Engineer: The binder covers a surface of a Bacteroidota DUF4340 domain-containing protein where a partly hydrophobic helix lies beside a strand and acidic loops.

The target sequence is: MKYFLTCILILLMQEVNSQIKAVTEKGDTIYVYDNGTWSFELLDELPDDSDELNFLSDVLVPDTIAQHFLVPGNATKEVSDARGMFTIRYDENKWRRVPPATLNEEADFAFQAKETDIWSIVIAEEITISPDKLFLIAKNTMKERIGYEPKVIKTEVRTVNGSEVVRGVLLAEFSGITFIFDTYYFSNDLGSVQFTTYTSDKIWERNEDLILELLNGFIGN

The starting minibinder, 86 residues long, is: NRETKILEVDFENGVFLHIEIEVDLDVPPDEDEGDTVYVESNLDNLTKDQILFLIAKVLKFRRKGGFNNGAKRVLKKIIRELESKL

The predicted pose of the binder on its target:
């Protein structure tokens, strides 16, 4: 048995239970706990012991979209993955490439809309992971960043330029702003890709067509 | 000549994954040897969320680490083992 330095201040080990009150659209008060669960009433104890089963990540059954989507006619600019896994064609009049590290250090490519506040990143992996598992990993990564389960707005299976993708749309709040993360997930023998756009919920509602124009420029090989 | 990269994840219930990779900077990254991988873990009774968290952390570690092919292959095996528990 090894003895550690015992003079570490124990009073820094005291956890203060924290909770955030929120008011629903109907005016009901909810209590948000550190483990990402919530209730309509203040609980005497943190529910992480009794409600870990309520902290479930369910795999949503995606809606299969019968329509096939193609590269928009004005999407004439092209970027290609260095390993030949995919190509993205985009409309340079609507989108510009930006240095990926300015948005996300993990990204291989990044874009920004020219006329509105919409950002996009592309993260490629050399490991093949199925698109449904990629979605679960991404949702859990978001949960870890925000401290609660992000809301799943929709999940779809789409055919885009002859390739099957999973579209996952997540809602999460950062610093009082509600964001929508609208992502195409794709994998093949060369690896896996997440092609994400993100913006506020209000901009997303007004600009979903612009967002899908970018995402539908994805060409899997 | 050598650089150490560490991934350490600990959960409250004694479940953990610790990976240390010693990168030999004098060996080309396309070699199978030269990088040394140390793994210590207790992966019993992982929750689904813990599995997803670990996969994400090992993926990032593998992508950013500058490891050679041998070390990358070990990390891929760890990812596949975690994936199999979903």
């Amino acid at each position: 048995m090894k003895y550690f330095l015992t003079c570490i201040l124990i009073l820094l080990m005291q956890e203060v239970n924290s909770q955030i009150k929120a008011v629903t659209e109907k005016g009901d008060t909810i209590y948000v706990y550190d483990n990402g669960t919530w209730s309509f009433e203040l609980l005497d104890e943190l529910p992480d012991d009794s409600d870990e089963l309520n902290f479930l990540s369910d795999v949503l059954v995606p809606d299969t979209i019968a329509q096939h989507f193609l590269v928009p006619g004005n999407a004439t600019k092209e970027v290609s993955d260095a390993r030949g896994m995919f190509t993205i064609r985009y409309d340079e009049n609507k989108w510009r490439r930006v240095p990926p590290a300015t948005l996300n250090e993990e990204a291989d490519f990044a874009f920004q809309a020219k006329e509105t506040d919409i950002w996009s990143i592309v993260i490629a992996e050399e490991i093949t992971i199925s698109p449904d598992k990629l979605f679960l990993i991404a949702k859990n990564t978001m949960k870890e960043r925000i401290g609660y389960e992000p809301k799943v707005i929709k999940t779809e299976v789409r055919t885009v330029n002859g390739s099957e993708v999973v579209r996952g749309v997540l809602l999460a709040e950062f610093s009082g702003i509600t964001f929508i993360f609208d992502t195409y997930y794709f994998s093949n023998d060369l690896g896996s890709v997440q092609f994400t756009t993100y913006t506020s919920d209000k901009i997303w509602e007004r600009n979903e067509d612009l967002i899908l124009e970018l995402l539908n420029g994805f060409i899997g090989n | 000549n050598r650089e150490t990269k560490i991934l350490e994840v600990d959960f409250e219930n004694g479940v953990f994954l610790h990976i240390e990779i010693e990168v030999d900077l004098d060996v080309p990254p396309d070699e199978d040897e030269g990088d040394t991988v140390y793994v210590e873990s207790n992966l019993d009774n992982l929750t689904k969320d813990q599995i997803l968290f670990l996969i994400a952390k090992v993926l990032k570690f593998r992508r950013k680490g500058g490891f050679n092919n041998g070390a990358k292959r070990v990390l891929k095996k760890i990812i596949r083992e975690l994936e199999s528990k979903l």

Analyst: Two binder helices face that surface. All structures and binding effects here are computed, and no binder has been made or assayed.

Engineer: What does L86Q do at the binder's tail?

Analyst: Predicted affinity is far lower. Leu86 rests against target Lys133, whereas the glutamine candidate has no reliable placement. Losing a nonpolar contact may matter, but there are no new contacts to judge from.

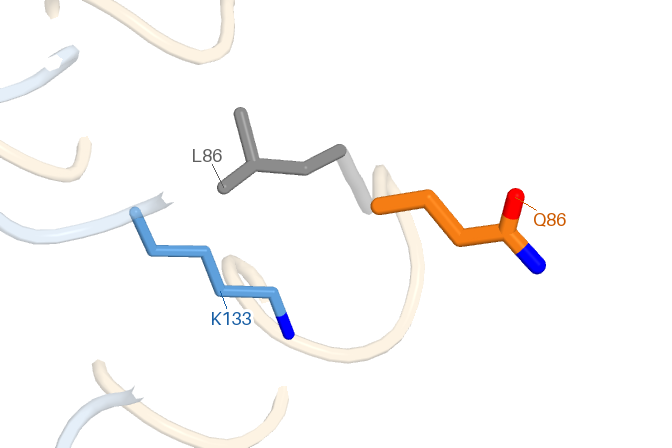
L86Q is overlaid on the earlier pose beside target Lys133, with the old side chain gray, the new one orange and target residues blue. The close-ups each come from a single predicted structure, whose polar contacts are dashed; only those that persist from model to model count as bonds in the text.

Engineer: And K48D, in the first helix?

Analyst: It is predicted to be neutral. Lys48 grazes target Leu136, while Asp48 lies against target Phe55 in a different binding pose. The starting design remains the current lead.

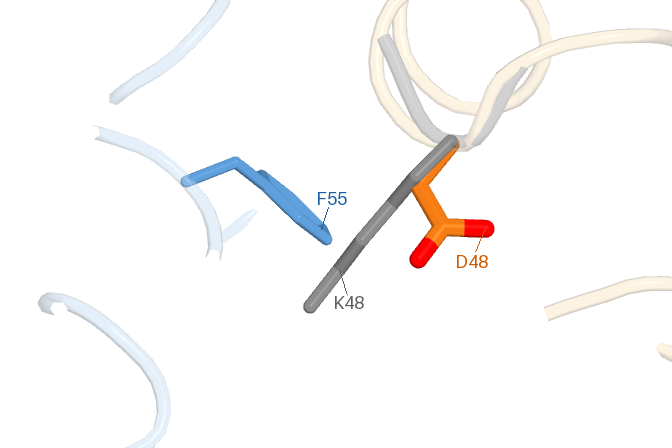
K48D is shown in the new pose with target Phe55.

Engineer: How does K60N fare, further along that helix?

Analyst: It is predicted to bind worse. Lys60 forms salt bridges with target Glu105 and Glu106, but the shorter, uncharged asparagine only brushes Glu106. This acidic loop probably favors a long, positive side chain.

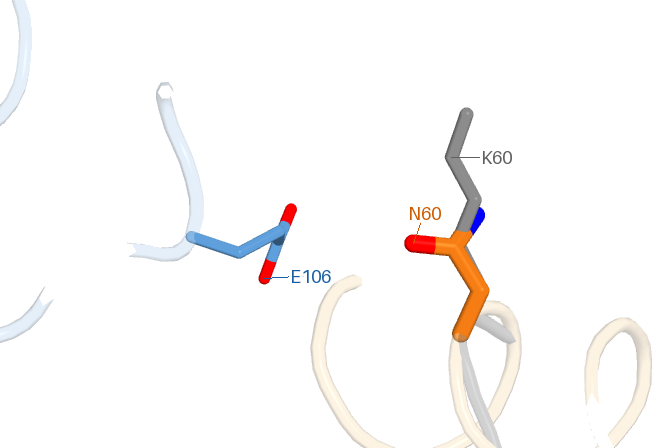
K60N appears beside target Glu106.

Engineer: What about its neighbor, with L59W?

Analyst: That is predicted to impair binding severely. Leu59 sits against target Ile129. Tryptophan also reaches target Ile127 and Leu134 and hydrogen-bonds to Glu125, but the binder shifts and its Lys60 loses target Glu106. The bulky ring seems to gain contacts at the expense of the overall fit.

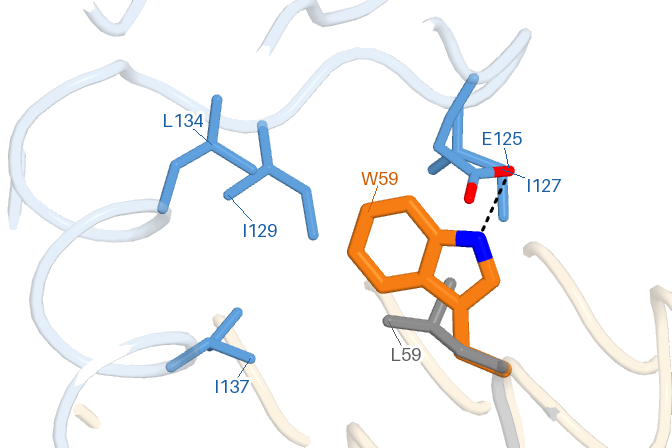
L59W is shown among target Glu125, Ile127, Ile129, Leu134 and Ile137.

Engineer: What happens with V74A, in the second helix?

Analyst: Predicted affinity is about the same. Neither side chain keeps a contact with the target, which may explain the tolerance.

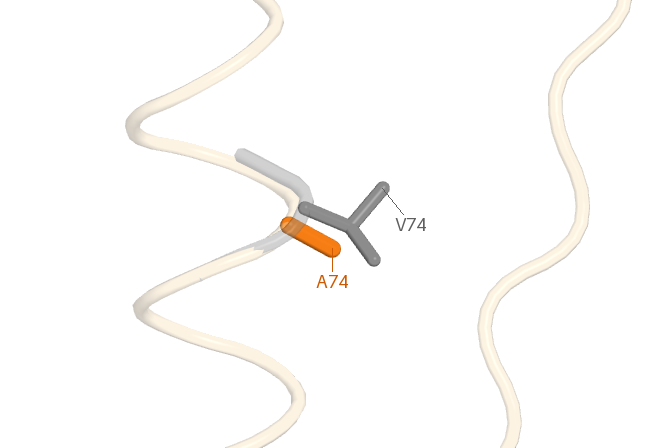
V74A is shown with no target residue near enough to draw.

Engineer: Suppose F53S and K64R come together in the first helix.

Analyst: This candidate is predicted to bind better and becomes the current lead. Phe53 leans on target Glu144, whereas serine hydrogen-bonds to it, plausibly a better match for a carboxylate. Arg64 trades lysine's hydrogen bond to the target Glu105 backbone for a salt bridge with Glu106. As the pose shifts, binder Lys48 pairs with target Asp58, binder Lys57 with target Glu144, and binder Leu59 meets target Glu125. Neither change can be credited alone.

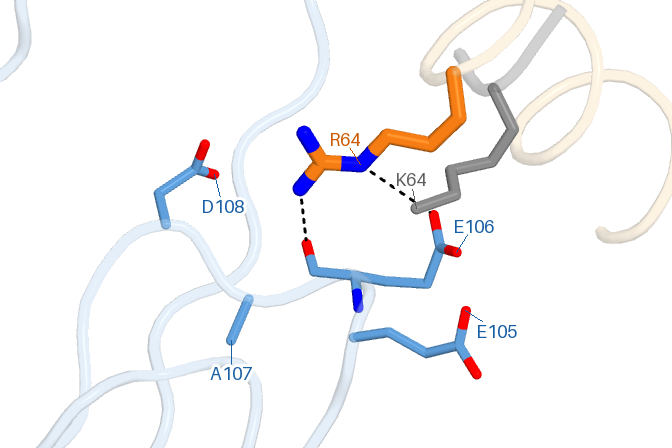
K64R is shown with target Glu105, Glu106, Ala107 and Asp108.

Engineer: With both carried forward, what does D49T do?

Analyst: It is predicted to be deleterious. In the first helix, Asp49 makes a backbone hydrogen bond to target Asn140 and a salt bridge with Lys143. Threonine instead bonds to target Glu52 in a different pose, suggesting that the negative charge helps position the binder.

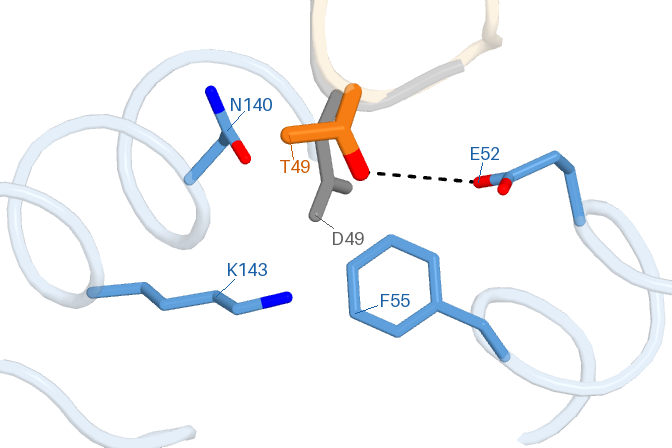
D49T appears with target Glu52, Phe55, Asn140 and Lys143.

Engineer: And R63K with R80P, one in each helix?

Analyst: The pair is predicted to be neutral. Arg63 bridges to target Glu106 and Glu125; lysine instead pairs with target Asp108 and bonds to the backbones of Glu106 and Ala124. Proline gives up Arg80's hydrogen bond to the target Thr128 backbone, and two salt bridges elsewhere disappear, while binder Ile79 settles against target Ile127. Gains may offset losses, and neither change is kept.

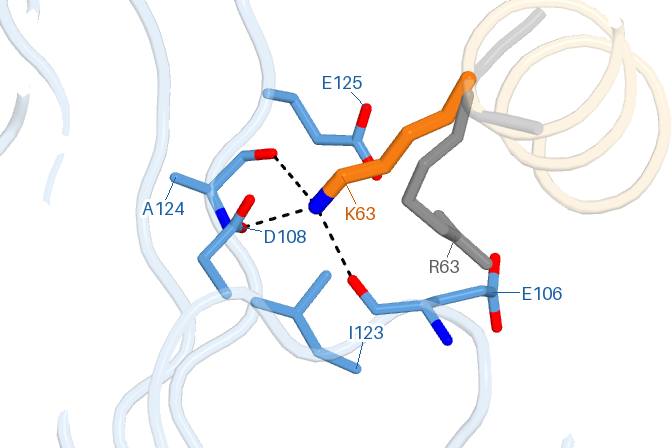
R63K is shown among target Glu106, Asp108, Ile123, Ala124 and Glu125.

Engineer: What comes of L59K plus K76R?

Analyst: Predicted affinity is much lower. In the current lead, Leu59 touches target Glu125, Ile127 and Ile129, and Lys76 also meets Ile127. The candidate cannot be placed with confidence. A charge among those isoleucines is a plausible cause, though the two changes are not separated.

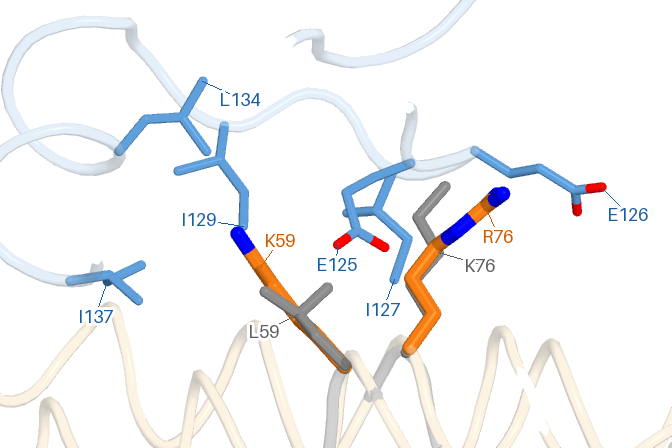
L59K and K76R are overlaid on the earlier pose near target Glu125, Glu126, Ile127 and Ile129.

Engineer: How about S53N?

Analyst: It is predicted to bind more weakly. Asparagine keeps the hydrogen bond to target Glu144, but the binder shifts, parting its Lys48 from target Asp58 and its Leu59 from target Glu125. Serine's small size may therefore count alongside its polarity.

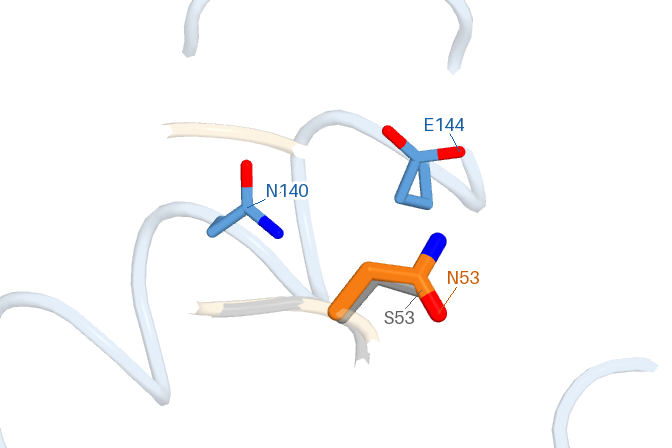
S53N appears beside target Asn140 and Glu144.

Engineer: What does I79F do in the second helix?

Analyst: Predicted binding is essentially unchanged. Ile79 skims target Ile127, and phenylalanine lies against both Ile127 and Ile129. However, binder Leu59 loses target Glu125 and Ile127, so the ring may just exchange one set of contacts for another. Ile79 stays.

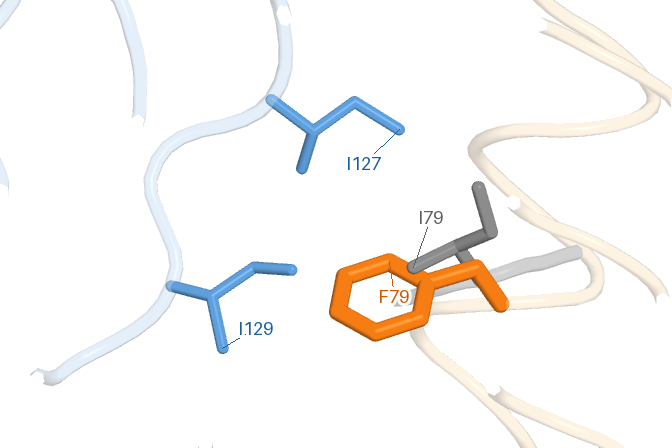
I79F is shown with target Ile127 and Ile129.

Engineer: And reversing a charge with K48E?

Analyst: That is predicted to be neutral and is not kept. The salt bridge to target Asp58 gives way to a faint contact with Leu136, so that bridge appears dispensable.

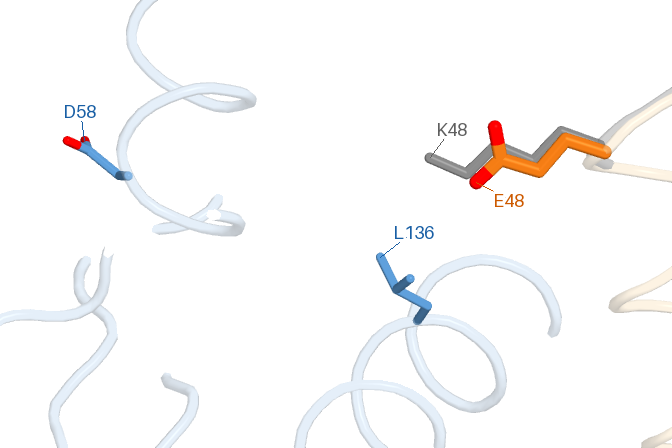
K48E appears with target Asp58 and Leu136.

Engineer: What about I55Y, in the first helix?

Analyst: It is predicted to bind far worse. Ile55 nestles against target Ile137; tyrosine touches Ile129 as well, and the pose shifts. The contacts alone do not explain the drop, though a large ring with a polar tip may fit this hydrophobic patch poorly.

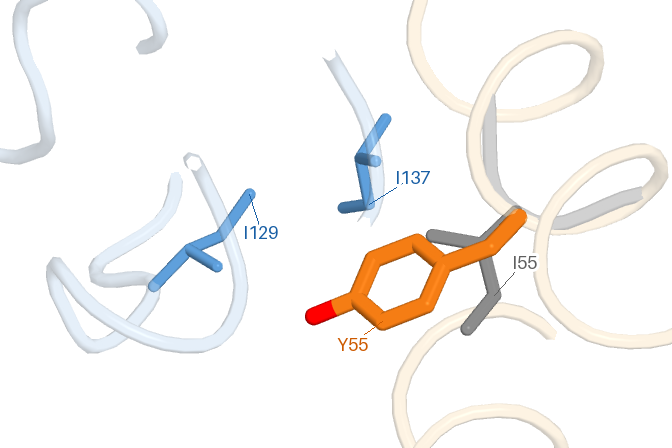
I55Y is shown beside target Ile129 and Ile137.

Engineer: And A56V, next door?

Analyst: It is predicted to be strongly deleterious. Ala56 lightly touches target Ile137 and Thr141. Valine presses on Ile137, while binder Ile55 loses that same residue and binder Leu59 loses target Glu125. Even a little extra bulk seems to unseat the helix.

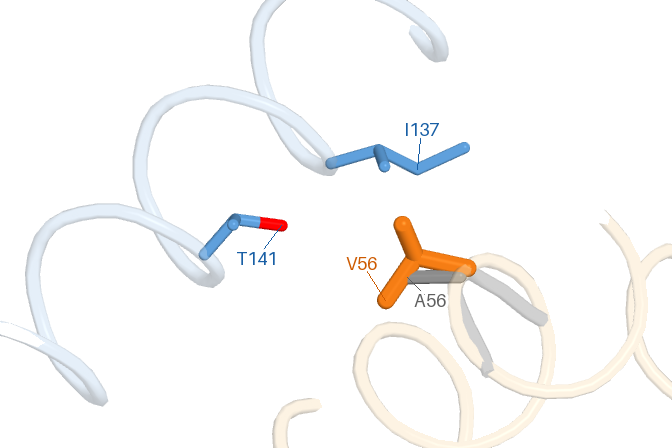
A56V appears with target Ile137 and Thr141.

Engineer: How do R63N and R80Y fare together?

Analyst: They are predicted to impair binding. Asn63 offers a hydrogen bond to target Glu125 in place of arginine's salt bridges with Glu106 and Glu125. Tyr80 preserves the bond to the target Thr128 backbone and rests on Ile127, but binder Leu59 leaves target Glu125 and Ile129. Lost charge and disturbed packing could both contribute.

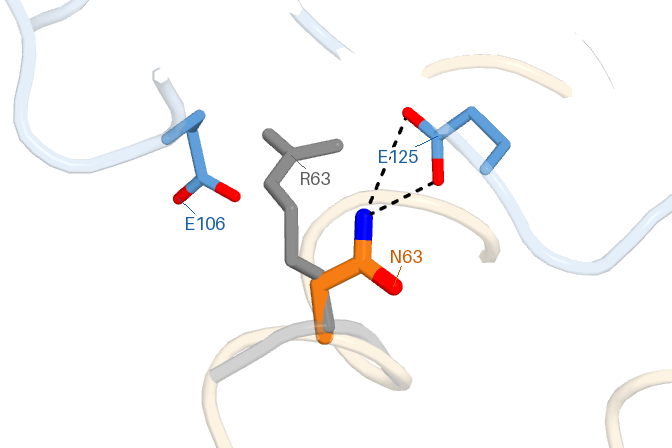
R63N is shown with target Glu106 and Glu125.

Engineer: What about S53I with K57H?

Analyst: This candidate is predicted to bind much more weakly. Target Glu144 loses both the hydrogen bond from Ser53 and the salt bridge from Lys57. Isoleucine merely leans on it, and histidine makes no lasting contact. Depriving that carboxylate of polar partners is the likely cost.

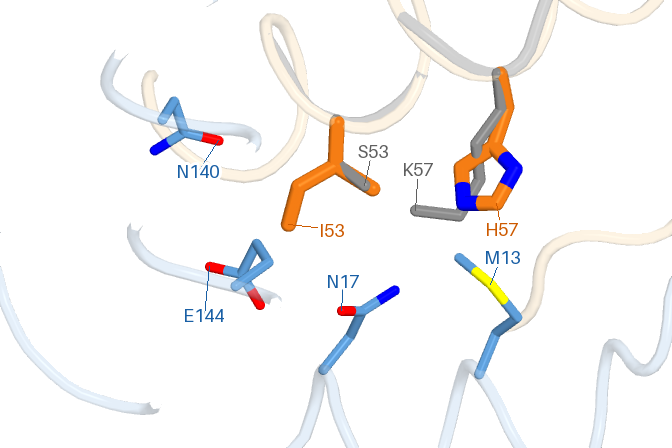
S53I and K57H appear with target Met13, Asn17, Asn140 and Glu144.

Engineer: And A56L with E83K?

Analyst: Predicted affinity is far lower. Leucine adds bulk where Ala56 approaches target Ile137, and lysine reverses the charge of Glu83, which pairs with target Lys133 from the second helix. No dependable pose emerges, so crowding and repulsion are only possible explanations.

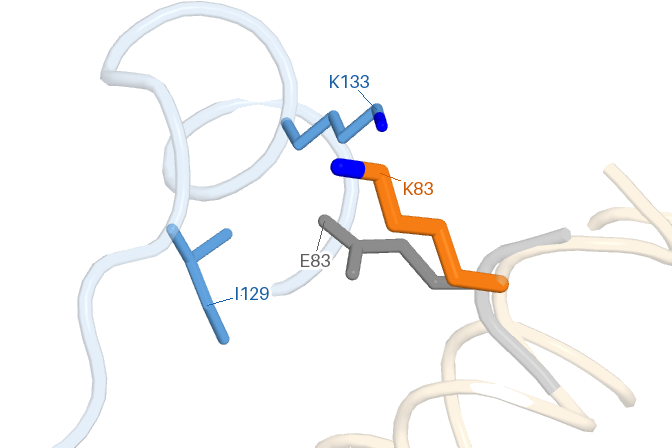
E83K is overlaid on the earlier pose near target Ile129 and Lys133.

Engineer: What does R62M do in the first helix?

Analyst: It is predicted to bind more tightly and becomes the current lead. Arg62 pairs with target Glu126 and rests on Ile127, whereas methionine only grazes Ile127. The binder shifts so that its Arg63 meets target Ile123, its Lys76 target Glu126 and its Ile79 target Ile127, although its Leu59 loses Ile127. The benefit may come from this resettling of neighbors.

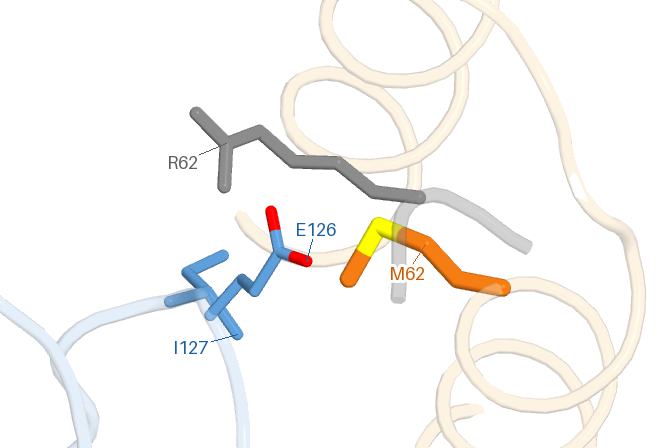
R62M is shown beside target Glu126 and Ile127.

Engineer: Which design comes out best overall?

Analyst: The one carrying F53S, R62M and K64R, which is predicted to bind far better than the start, with a confidently modelled interface.

Its sequence is: NRETKILEVDFENGVFLHIEIEVDLDVPPDEDEGDTVYVESNLDNLTKDQILSLIAKVLKFMRRGGFNNGAKRVLKKIIRELESKL

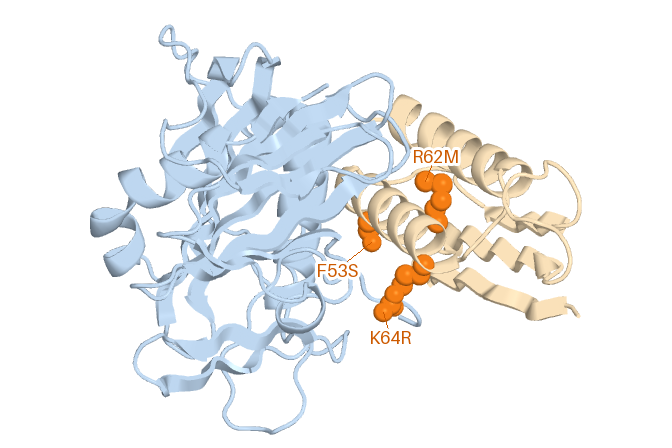
The whole final complex shows the target in pale blue, the binder in pale orange and side chains that differ from the start as orange spheres.

Engineer: So what does this target want from a binder?

Analyst: The predictions favor a closely fitted aliphatic center, with binder Leu52, Ile55 and Leu59 covering target Leu136, Ile137 and Ile129, and a small Ala56 beside them. They also favor long, positive side chains at binder positions 60, 63 and 64, facing target Glu105, Glu106 and Glu125.

Along the target helix, the preferred arrangement pairs binder Asp49 with target Lys143, offers small, polar Ser53 and positive Lys57 to target Glu144, and sets binder Glu83 and Leu86 against target Lys133. Methionine is preferred to arginine at binder position 62, while 48, 74 and 79 tolerate the changes tried.

The predictions argue against extra bulk at binder positions 55, 56 and 59, a polar residue at 86, and removing the charge at 49 or 60. An added contact seems worthwhile only when the rest of the interface stays well seated.